# Reshaping a minibinder against Autophagy-related protein 1

The surface covered on Autophagy-related protein 1 from *Exophiala dermatitidis* took in an extended N-terminal segment, a neighbouring strand and loop, a hydrophobic helix face and a charged patch. All structures and outcomes described here were computed, with designs judged at their predicted interfaces, and none was measured.

Target sequence: MDSADSQDMIVVHPPPGTRYLSHGFAAHLYVTLDREFVIKRPKGFVGYDDSWDIFRGLVDNERKIYERLGDHDGVIGYRGYDETSGSIQLVCASDGDLTDFIHNRPKPDQTIRSQMMRHIADTLLYIYSRNVAIQDIKTDNVLMHHGMPKICDFTQGILYPLTEKMRDVCPKEVLNRDLLGLGCVLYSIST

Starting 65-residue binder: LKIKPMTKKEFKELAENNDYEVFFFNEEGKMASFFFKELKEAKKFKKENKDEGTLTLFKIEKNRR

Structure prediction before any mutation:
């Protein structure tokens, strides 16, 4: 019997009252049965090897960014934190992500597309006004909730101290990466 | 150990179509996921690559009948 391999296997079960939604690099995603919330649970468990702190750290970074941003119409709703598991609770977007929205639905008319594009750009301005860089702007990380785009997934985001001006502390490379990501998202909506 | 870049769609597809994941990371900060249909394949991969870094085996429970 290969007991070392058996002891190293982690069996991941959906939290009670949820079902499996998807699987990311740092976390598992579950949806509540009423479809109101997504639970984002970092990989790893209490009492496991300290090497799992990487996943906790990524989801904690995302949590701190949601807490910095607060409620905003362009950011997916953050509703809770479970310290034991490191899980965060997010609003479940009604219409999935923007990639699926673009590919699986008729193209909205130009007025709606322009409104979506403006809303996403305005949201990036807001996020930067809170001294946050995103670093992972793509259509997969824009959710559609009742016709409104909502930015999500801040695991790669950067929190800058609010005592500093963003122009003084955010490297040009970081800003340019976010602007490129924004441009790609806007292009995907426009075509 | 060869690590290939993967789109989010490709990652999601592999995760959906497989039941086991071996997650790799090392001291250089390299990280990757590898997916397998059979436990035996996942265990073999973990054993064969044990000297490359830290490998952790997950069984992914989905909403199955």
């Amino acid at each position: 019997m290969d007991s070392a391999d058996s002891q190293d296997m982690i069996v991941v079960h959906p939290p009670p009252g949820t079902r499996y939604l998807s699987h990311g690099f740092a976390a598992h995603l579950y949806v509540t049965l009423d479809r109101e919330f997504v639970i984002k649970r970092p990989k790893g468990f209490v009492g496991y090897d300290d090497s799992w702190d990487i996943f906790r750290g990524l989801v904690d970074n995302e949590r701190k960014i949601y807490e910095r941003l607060g409620d905003h119409d362009g950011v997916i709703g953050y509703r809770g934190y479970d310290e034991t598991s490191g899980s965060i609770q997010l609003v479940c977007a009604s219409d999935g992500d923007l990639t699926d929205f673009i590919h699986n639905r008729p193209k909205p008319d130009q007025t709606i597309r322009s409104q979506m594009m403006r809303h996403i750009a305005d949201t990036l301005l807001y996020i930067y006004s809170r001294n946050v860089a995103i670093q992972d702007i793509k259509t997969d990380n824009v959710l559609m909730h009742h016709g409104m785009p909502k930015i999500c997934d801040f695991t790669q985001g950067i929190l800058y101290p609010l005592t500093e001006k963003m122009r003084d502390v955010c490297p040009k490379e970081v800003l340019n990466r976010d602007l490129l990501g924004l441009g790609c998202v806007l292009y995907s909506i426009s075509t | 150990l060869k690590i290939k870049p993967m789109t989010k769609k490709e990652f999601k597809e592999l995760a959906e179509n497989n039941d086991y994941e071996v997650f790799f990371f090392n001291e250089e900060g390299k990280m990757a996921s590898f997916f397998f249909k059979e436990l035996k394949e996942a265990k073999k991969f973990k054993k064969e690559n044990k000297d490359e870094g830290t490998l952790t085996l997950f069984k992914i429970e989905k909403n199955r009948r």

The binder's third strand paired with the target's Ile10 and Val12, while its first helix lay against the target's His23. Below, residues belong to the binder unless identified as the target's. Each mutant was compared with the parent sequence, the best design up to that point.

## 1. Position 58

The first mutant had tyrosine in place of Phe58, a third-strand residue that packed against target Ile10 and Lys43. It was predicted to bind much more tightly and became the parent sequence. The ring kept target Ile10 and now met target Val12 and Gly44. Tyrosine may suit this partly polar site, although no new hydrogen bond appeared to explain the gain.

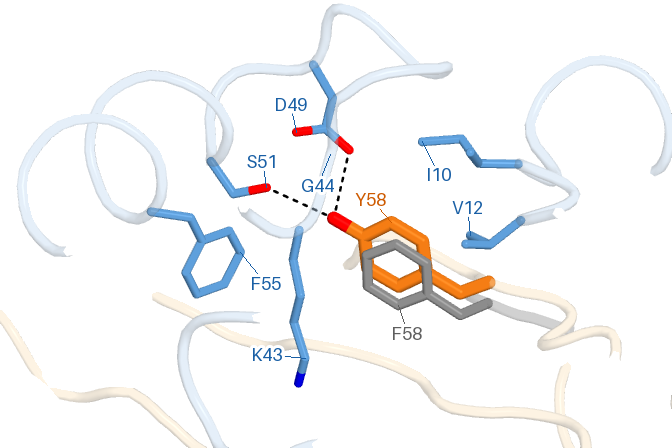
Tyrosine in place of Phe58 near target Ile10, Val12, Lys43 and Gly44, with the old side chain gray, the new one orange and target residues blue. Dashes in these pictures mark polar contacts in a single prediction; only those that persist from model to model count as bonds in the text.

## 2. Positions 8, 59, 62 and 63

Glutamine went in place of Lys8, tyrosine of Lys59, glycine of Lys62 and aspartate of Asn63. The three lysines had sat by target Lys138, Met9 and Tyr20, respectively, and Asn63 had hydrogen-bonded to target backbone. The predicted effect was strongly negative. Gln8 turned a charge repulsion into a hydrogen bond and Tyr59 preserved the strand pairing, but positions 62 and 63 lost most of their contact, which probably outweighed any benefit.

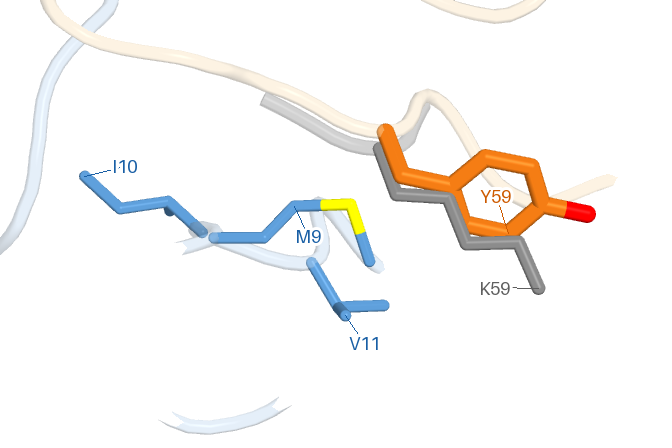
Tyrosine in place of Lys59 beside target Met9, Ile10 and Val11.

## 3. Position 56

Isoleucine in place of Thr56, which only grazed target Ile10 and Ser51 from the third strand, was predicted to impair binding severely. Ile56 reached target Phe45, but Phe11 lost target Phe25 and Ile60 lost target His23. The larger side chain may have unsettled packing elsewhere in this parent sequence.

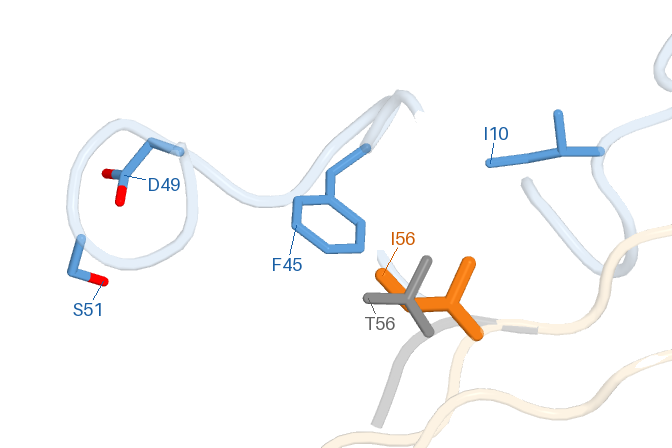
Isoleucine in place of Thr56 among target Ile10, Phe45, Asp49 and Ser51.

## 4. Position 63

This mutant carried serine in place of Asn63, a tail residue that packed on target Pro14 and Arg19 and hydrogen-bonded to the backbone of target Thr18 and Tyr20. It was predicted to bind more weakly. Serine held no lasting contact, probably being too short to reproduce the amide's bonds.

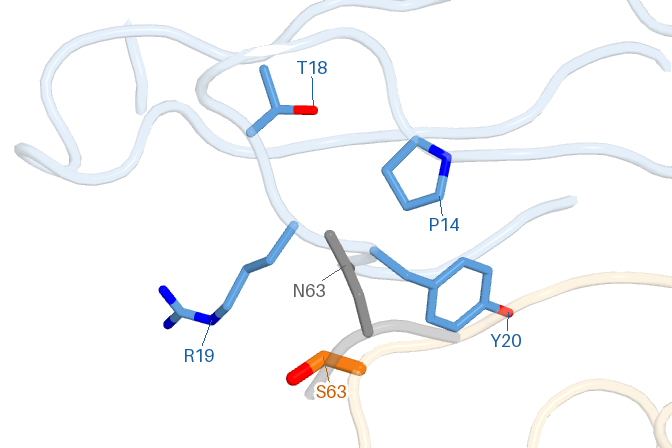
Serine in place of Asn63 near target Pro14, Thr18, Arg19 and Tyr20.

## 5. Positions 12, 17 and 54

Glutamine in place of Lys12, glutamate in place of Asn17 and isoleucine in place of Thr54 changed peripheral sites, of which only Lys12 had even brushed the target, at His23. Together they were predicted to improve binding, and all were carried forward. The new residues made little contact, but Lys9 gained a salt bridge to target Asp97 and packing on target Thr99, suggesting an indirect benefit.

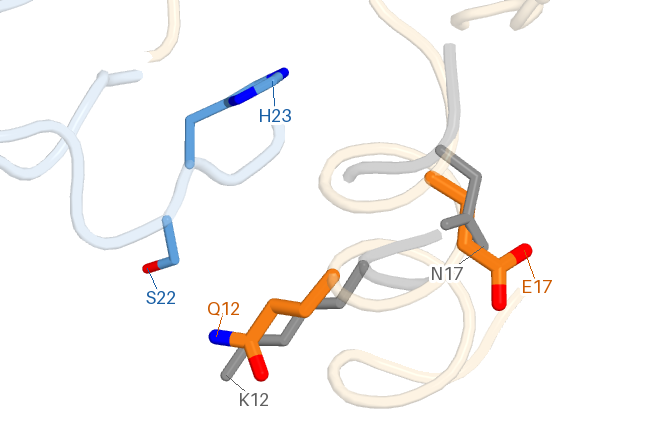
Glutamine in place of Lys12 and glutamate in place of Asn17, with target Ser22 and His23.

## 6. Positions 59, 60, 62 and 63

Phenylalanine stood in place of Lys59, valine of Ile60, leucine of Lys62 and aspartate of Asn63. The old residues had run along the target from Met9 and Val11 to Arg19, Tyr20 and His23. The mutant was predicted to bind far more weakly. Phe59 lost target Val11, Asp63 made no hydrogen bonds, and Lys9 lost its salt bridges; any of these could have contributed.

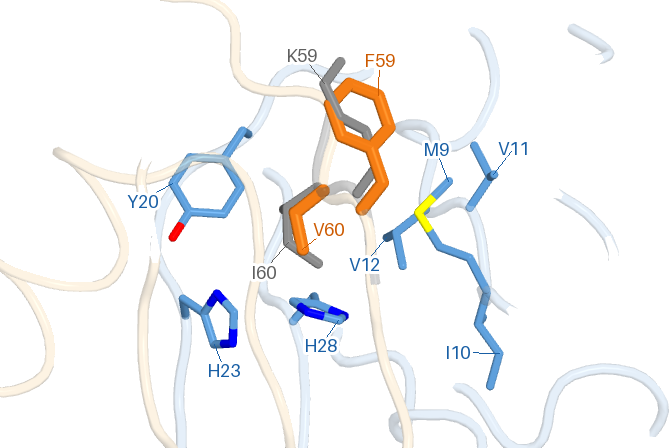
Phenylalanine in place of Lys59 and valine in place of Ile60, near target Met9, Val11, Tyr20 and His23.

## 7. Positions 15, 16, 33 and 60

The replacements were glycine in place of Ala15, arginine of Glu16, threonine of Ser33 and valine of Ile60. Ala15 had packed on target His23, and Ile60 on target Val12, Tyr20 and His23, while the other two made only glancing contact. The predicted effect was positive, and this mutant became the parent sequence. Arg16 now lay against target Tyr20, and Val60 retained target Tyr20 and His23. Arginine pairs well with aromatic rings, but its contribution was not isolated.

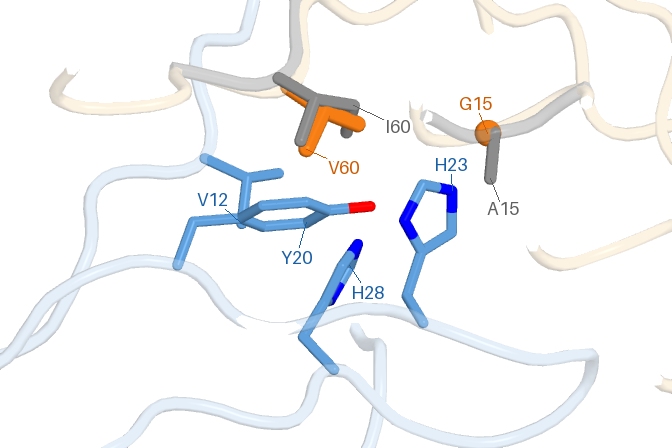
Valine in place of Ile60 and glycine in place of Ala15, by target Val12, Tyr20, His23 and His28.

## 8. Positions 9, 20, 57 and 62

Arginine went in place of Lys9, phenylalanine of Tyr20, asparagine of Leu57 and alanine of Lys62. These had touched, in order, the target's Asp97 and Asp100, Met9, Ile10 and Tyr20. The set was predicted to impair binding greatly. Arg9 and Phe20 kept their partners, but the binder shifted, and both Ala62 and Arg16 were off target Tyr20. Losing that packing was one plausible cause.

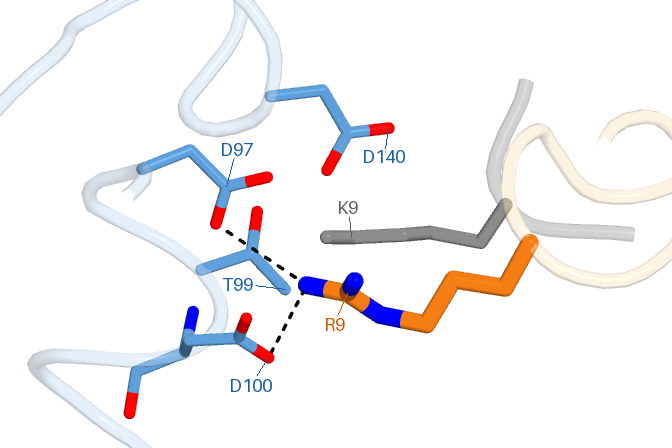
Arginine in place of Lys9 facing target Asp97, Thr99, Asp100 and Asp140.

## 9. Position 58

Glutamate was tried in place of Tyr58, by then packed against target Ile10 and Phe45. Binding was predicted to be much weaker, and the complex could not be modelled reliably. A charged carboxylate was probably a poor substitute for a ring between these hydrophobic neighbours.

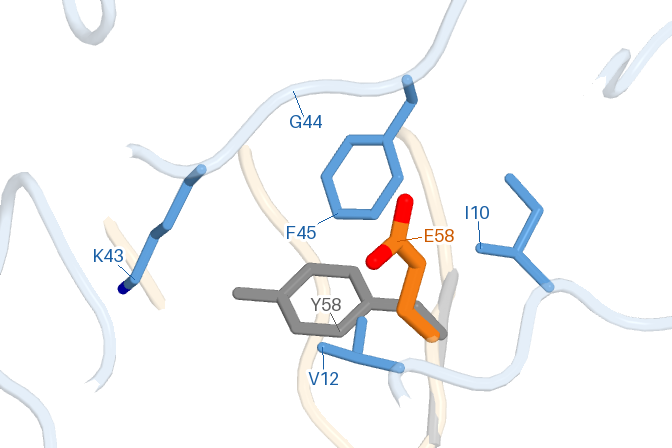
Glutamate in place of Tyr58, overlaid on the parent's pose, near target Ile10, Val12, Lys43 and Phe45.

## 10. Positions 9, 57, 58 and 62

Histidine in place of Lys9, tryptophan of Leu57, isoleucine of Tyr58 and tyrosine of Lys62 altered contacts with the target's acidic patch, Ile10, Phe45 and Tyr20. The predicted effect was sharply negative, with no dependable placement of the binder. Removing the ring at 58 may have mattered, but the four replacements could not be separated.

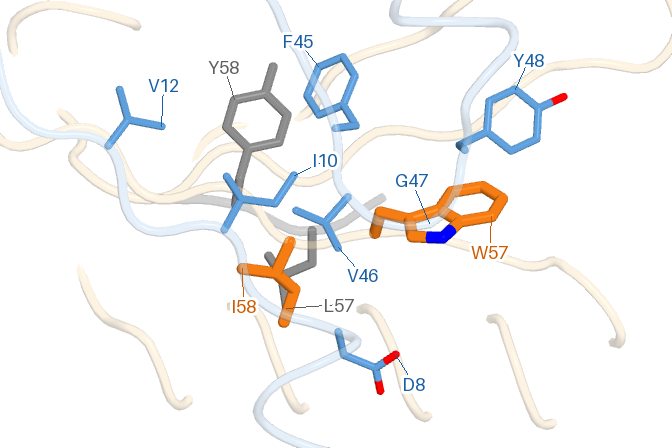
Isoleucine in place of Tyr58 and tryptophan in place of Leu57, near target Ile10, Val12, Phe45 and Tyr48.

## 11. Positions 11, 59, 61 and 62

This mutant had glutamine in place of Phe11, phenylalanine of Lys59, methionine of Glu61 and histidine of Lys62. Phe11 had covered target His23, Gly24 and Phe25, and the others had lined the target's N-terminal segment and Tyr20. It was predicted to bind more weakly. The backbone pairing survived, but Gln11 only skimmed its loop and Phe59 again lost target Val11, so reduced packing was a likely cause.

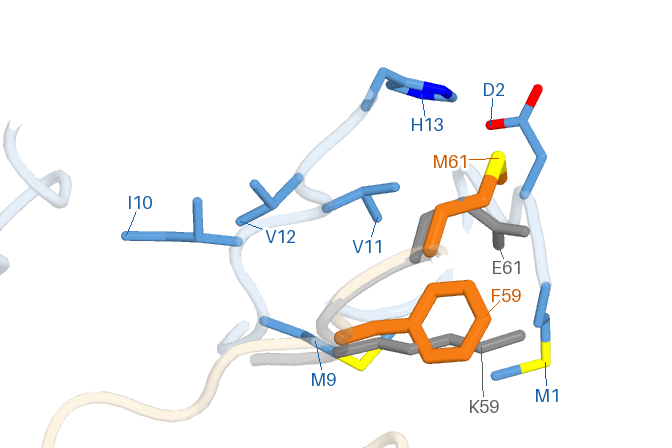
Phenylalanine in place of Lys59 and methionine in place of Glu61, along target Met9 through His13.

## 12. Position 13

Lysine in place of Glu13 reversed a charge on the first helix that had no stable target partner. Predicted binding was essentially unchanged, and the parent sequence stayed. Lys13 found no partner either, consistent with a site away from the interface.

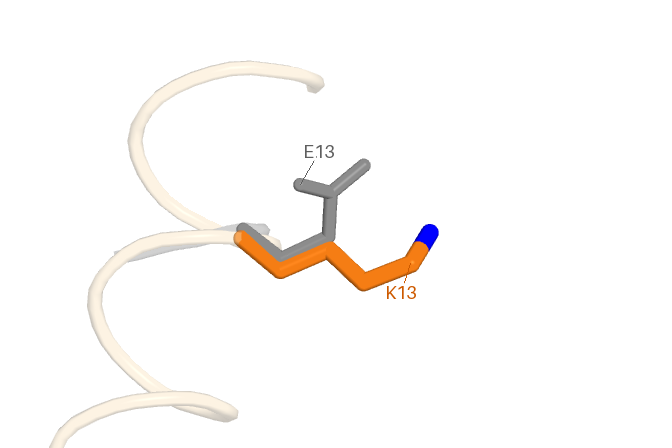
Lysine in place of Glu13, with no target residue close enough to draw.

## 13. Position 56

Isoleucine in place of Thr56 was tested in the current parent sequence, where the threonine lightly touched target Ile10, Phe45 and Asp49. The predicted effect was neutral, and threonine was kept. Ile56 packed on target Phe45 and Tyr48, while the binder's Phe25 lost target Ser51. The contrast with the third mutant suggested that the cost depended on the surrounding sequence.

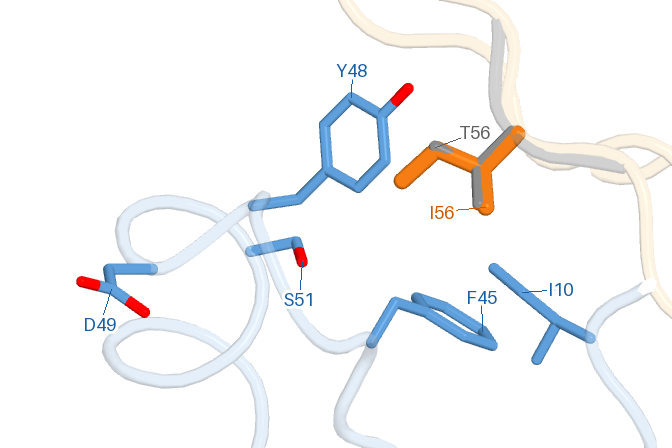
Isoleucine in place of Thr56 near target Ile10, Phe45, Tyr48 and Asp49.

## 14. Positions 21, 59, 63 and 65

Lysine went in place of Glu21, methionine of Lys59, glutamine of Asn63 and glycine of Arg65. Glu21 had hydrogen-bonded to target His23, Lys59 had packed on target Met9 and Val11, and Asn63 and Arg65 had sat by target Arg19. The combination was predicted to impair binding heavily. Met59 kept its contacts and Gly65 removed a repulsion, but Lys21 and Gln63 lost their hydrogen bonds, the likelier source of the damage.

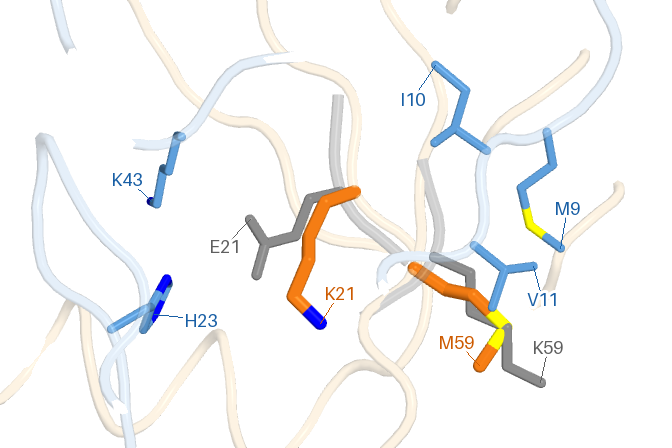
Methionine in place of Lys59 and lysine in place of Glu21, with target Met9, Val11, His23 and Lys43.

## 15. Positions 9, 54 and 62

Asparagine in place of both Lys9 and Lys62 came with threonine in place of Ile54. These had contacted the target's acidic patch, Tyr20 and Asp49, respectively. The mutant was predicted to bind far more weakly. Asn9 made no salt bridges, Thr54 only grazed the target, and Asn62 and Arg16 lost target Tyr20. The short, neutral amides apparently lacked lysine's reach and charge.

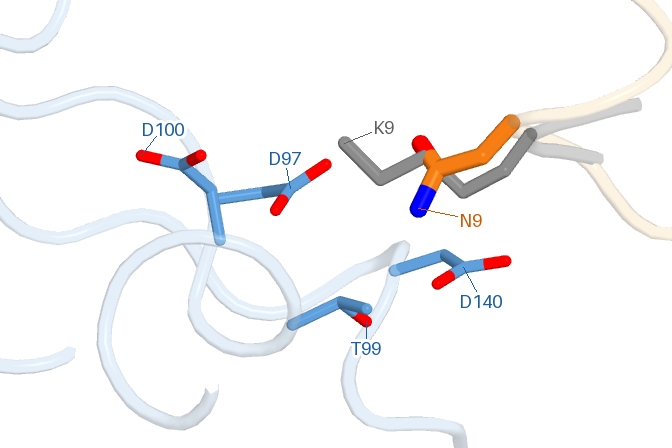
Asparagine in place of Lys9 opposite target Asp97, Thr99, Asp100 and Asp140.

## 16. Positions 9, 15 and 25

Leucine went in place of both Lys9 and Gly15, and serine in place of Phe25. Lys9 had bridged target Asp97 and Asp100, Gly15 had skimmed target Tyr20 and His23, and Phe25 had packed on target Ser51. The predicted effect was strongly negative. Leu9 made no lasting contact and Ser25 very little. Leu15 met target His23 but may have crowded its neighbours, since Phe11 lost that histidine and Arg16 lost target Tyr20.

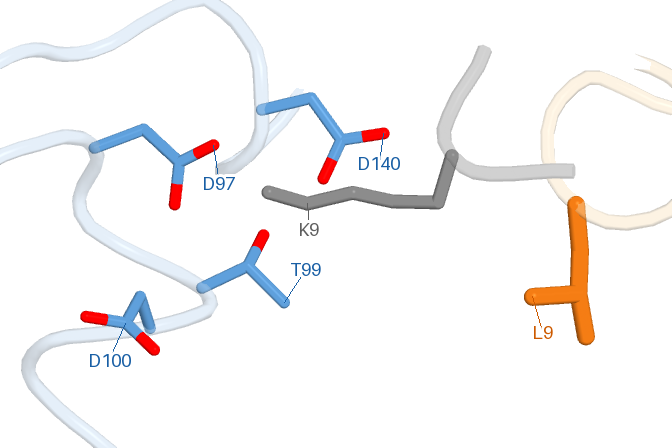
Leucine in place of Lys9 near target Asp97, Thr99, Asp100 and Asp140.

## The best design and what the predictions favored

The seventh mutant, which included the replacements from the first and fifth, was the best overall. It had a confidently modelled interface and was predicted to bind much more tightly than the starting binder.

Final sequence: LKIKPMTKKEFQELGRENDYEVFFFNEEGKMATFFFKELKEAKKFKKENKDEGILTLYKVEKNRR

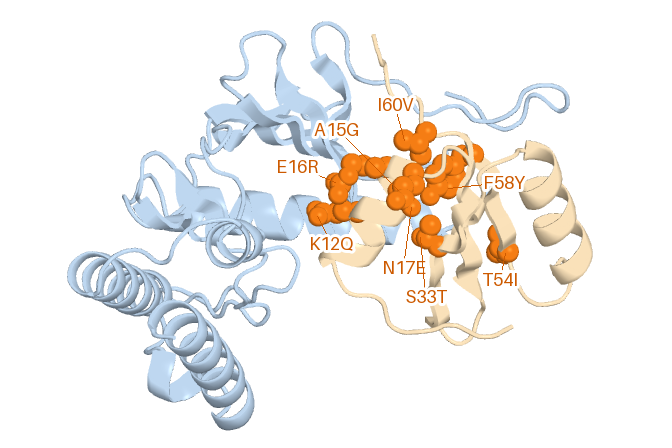
The final complex, with the target pale blue, the binder pale orange and side chains that differ from the start as orange spheres.

Single replacements gave the firmest guidance. The predictions favored tyrosine at binder position 58, against target Ile10 and Phase45's hydrophobic ring, and asparagine at 63, bonded to the backbone of target Thr18 and Tyr20. They argued against glutamate at 58 and serine at 63. Isoleucine at 56 brought no gain, and position 13 tolerated either charge.

The remaining evidence came from grouped replacements and was less certain. It favored a positive charge at binder position 9 for target Asp97 and Asp100, Phe11 on the loop around target Gly24, Glu21 by target His23, and Arg16 and Lys62 against target Tyr20, with a small residue at 15. Backbone pairing from binder positions 59 and 61 to target Ile10 and Val12 tolerated several side chains but was not enough by itself. The changes to avoid were those that stripped the packing and hydrogen bonds around that strand, especially in the binder's tail.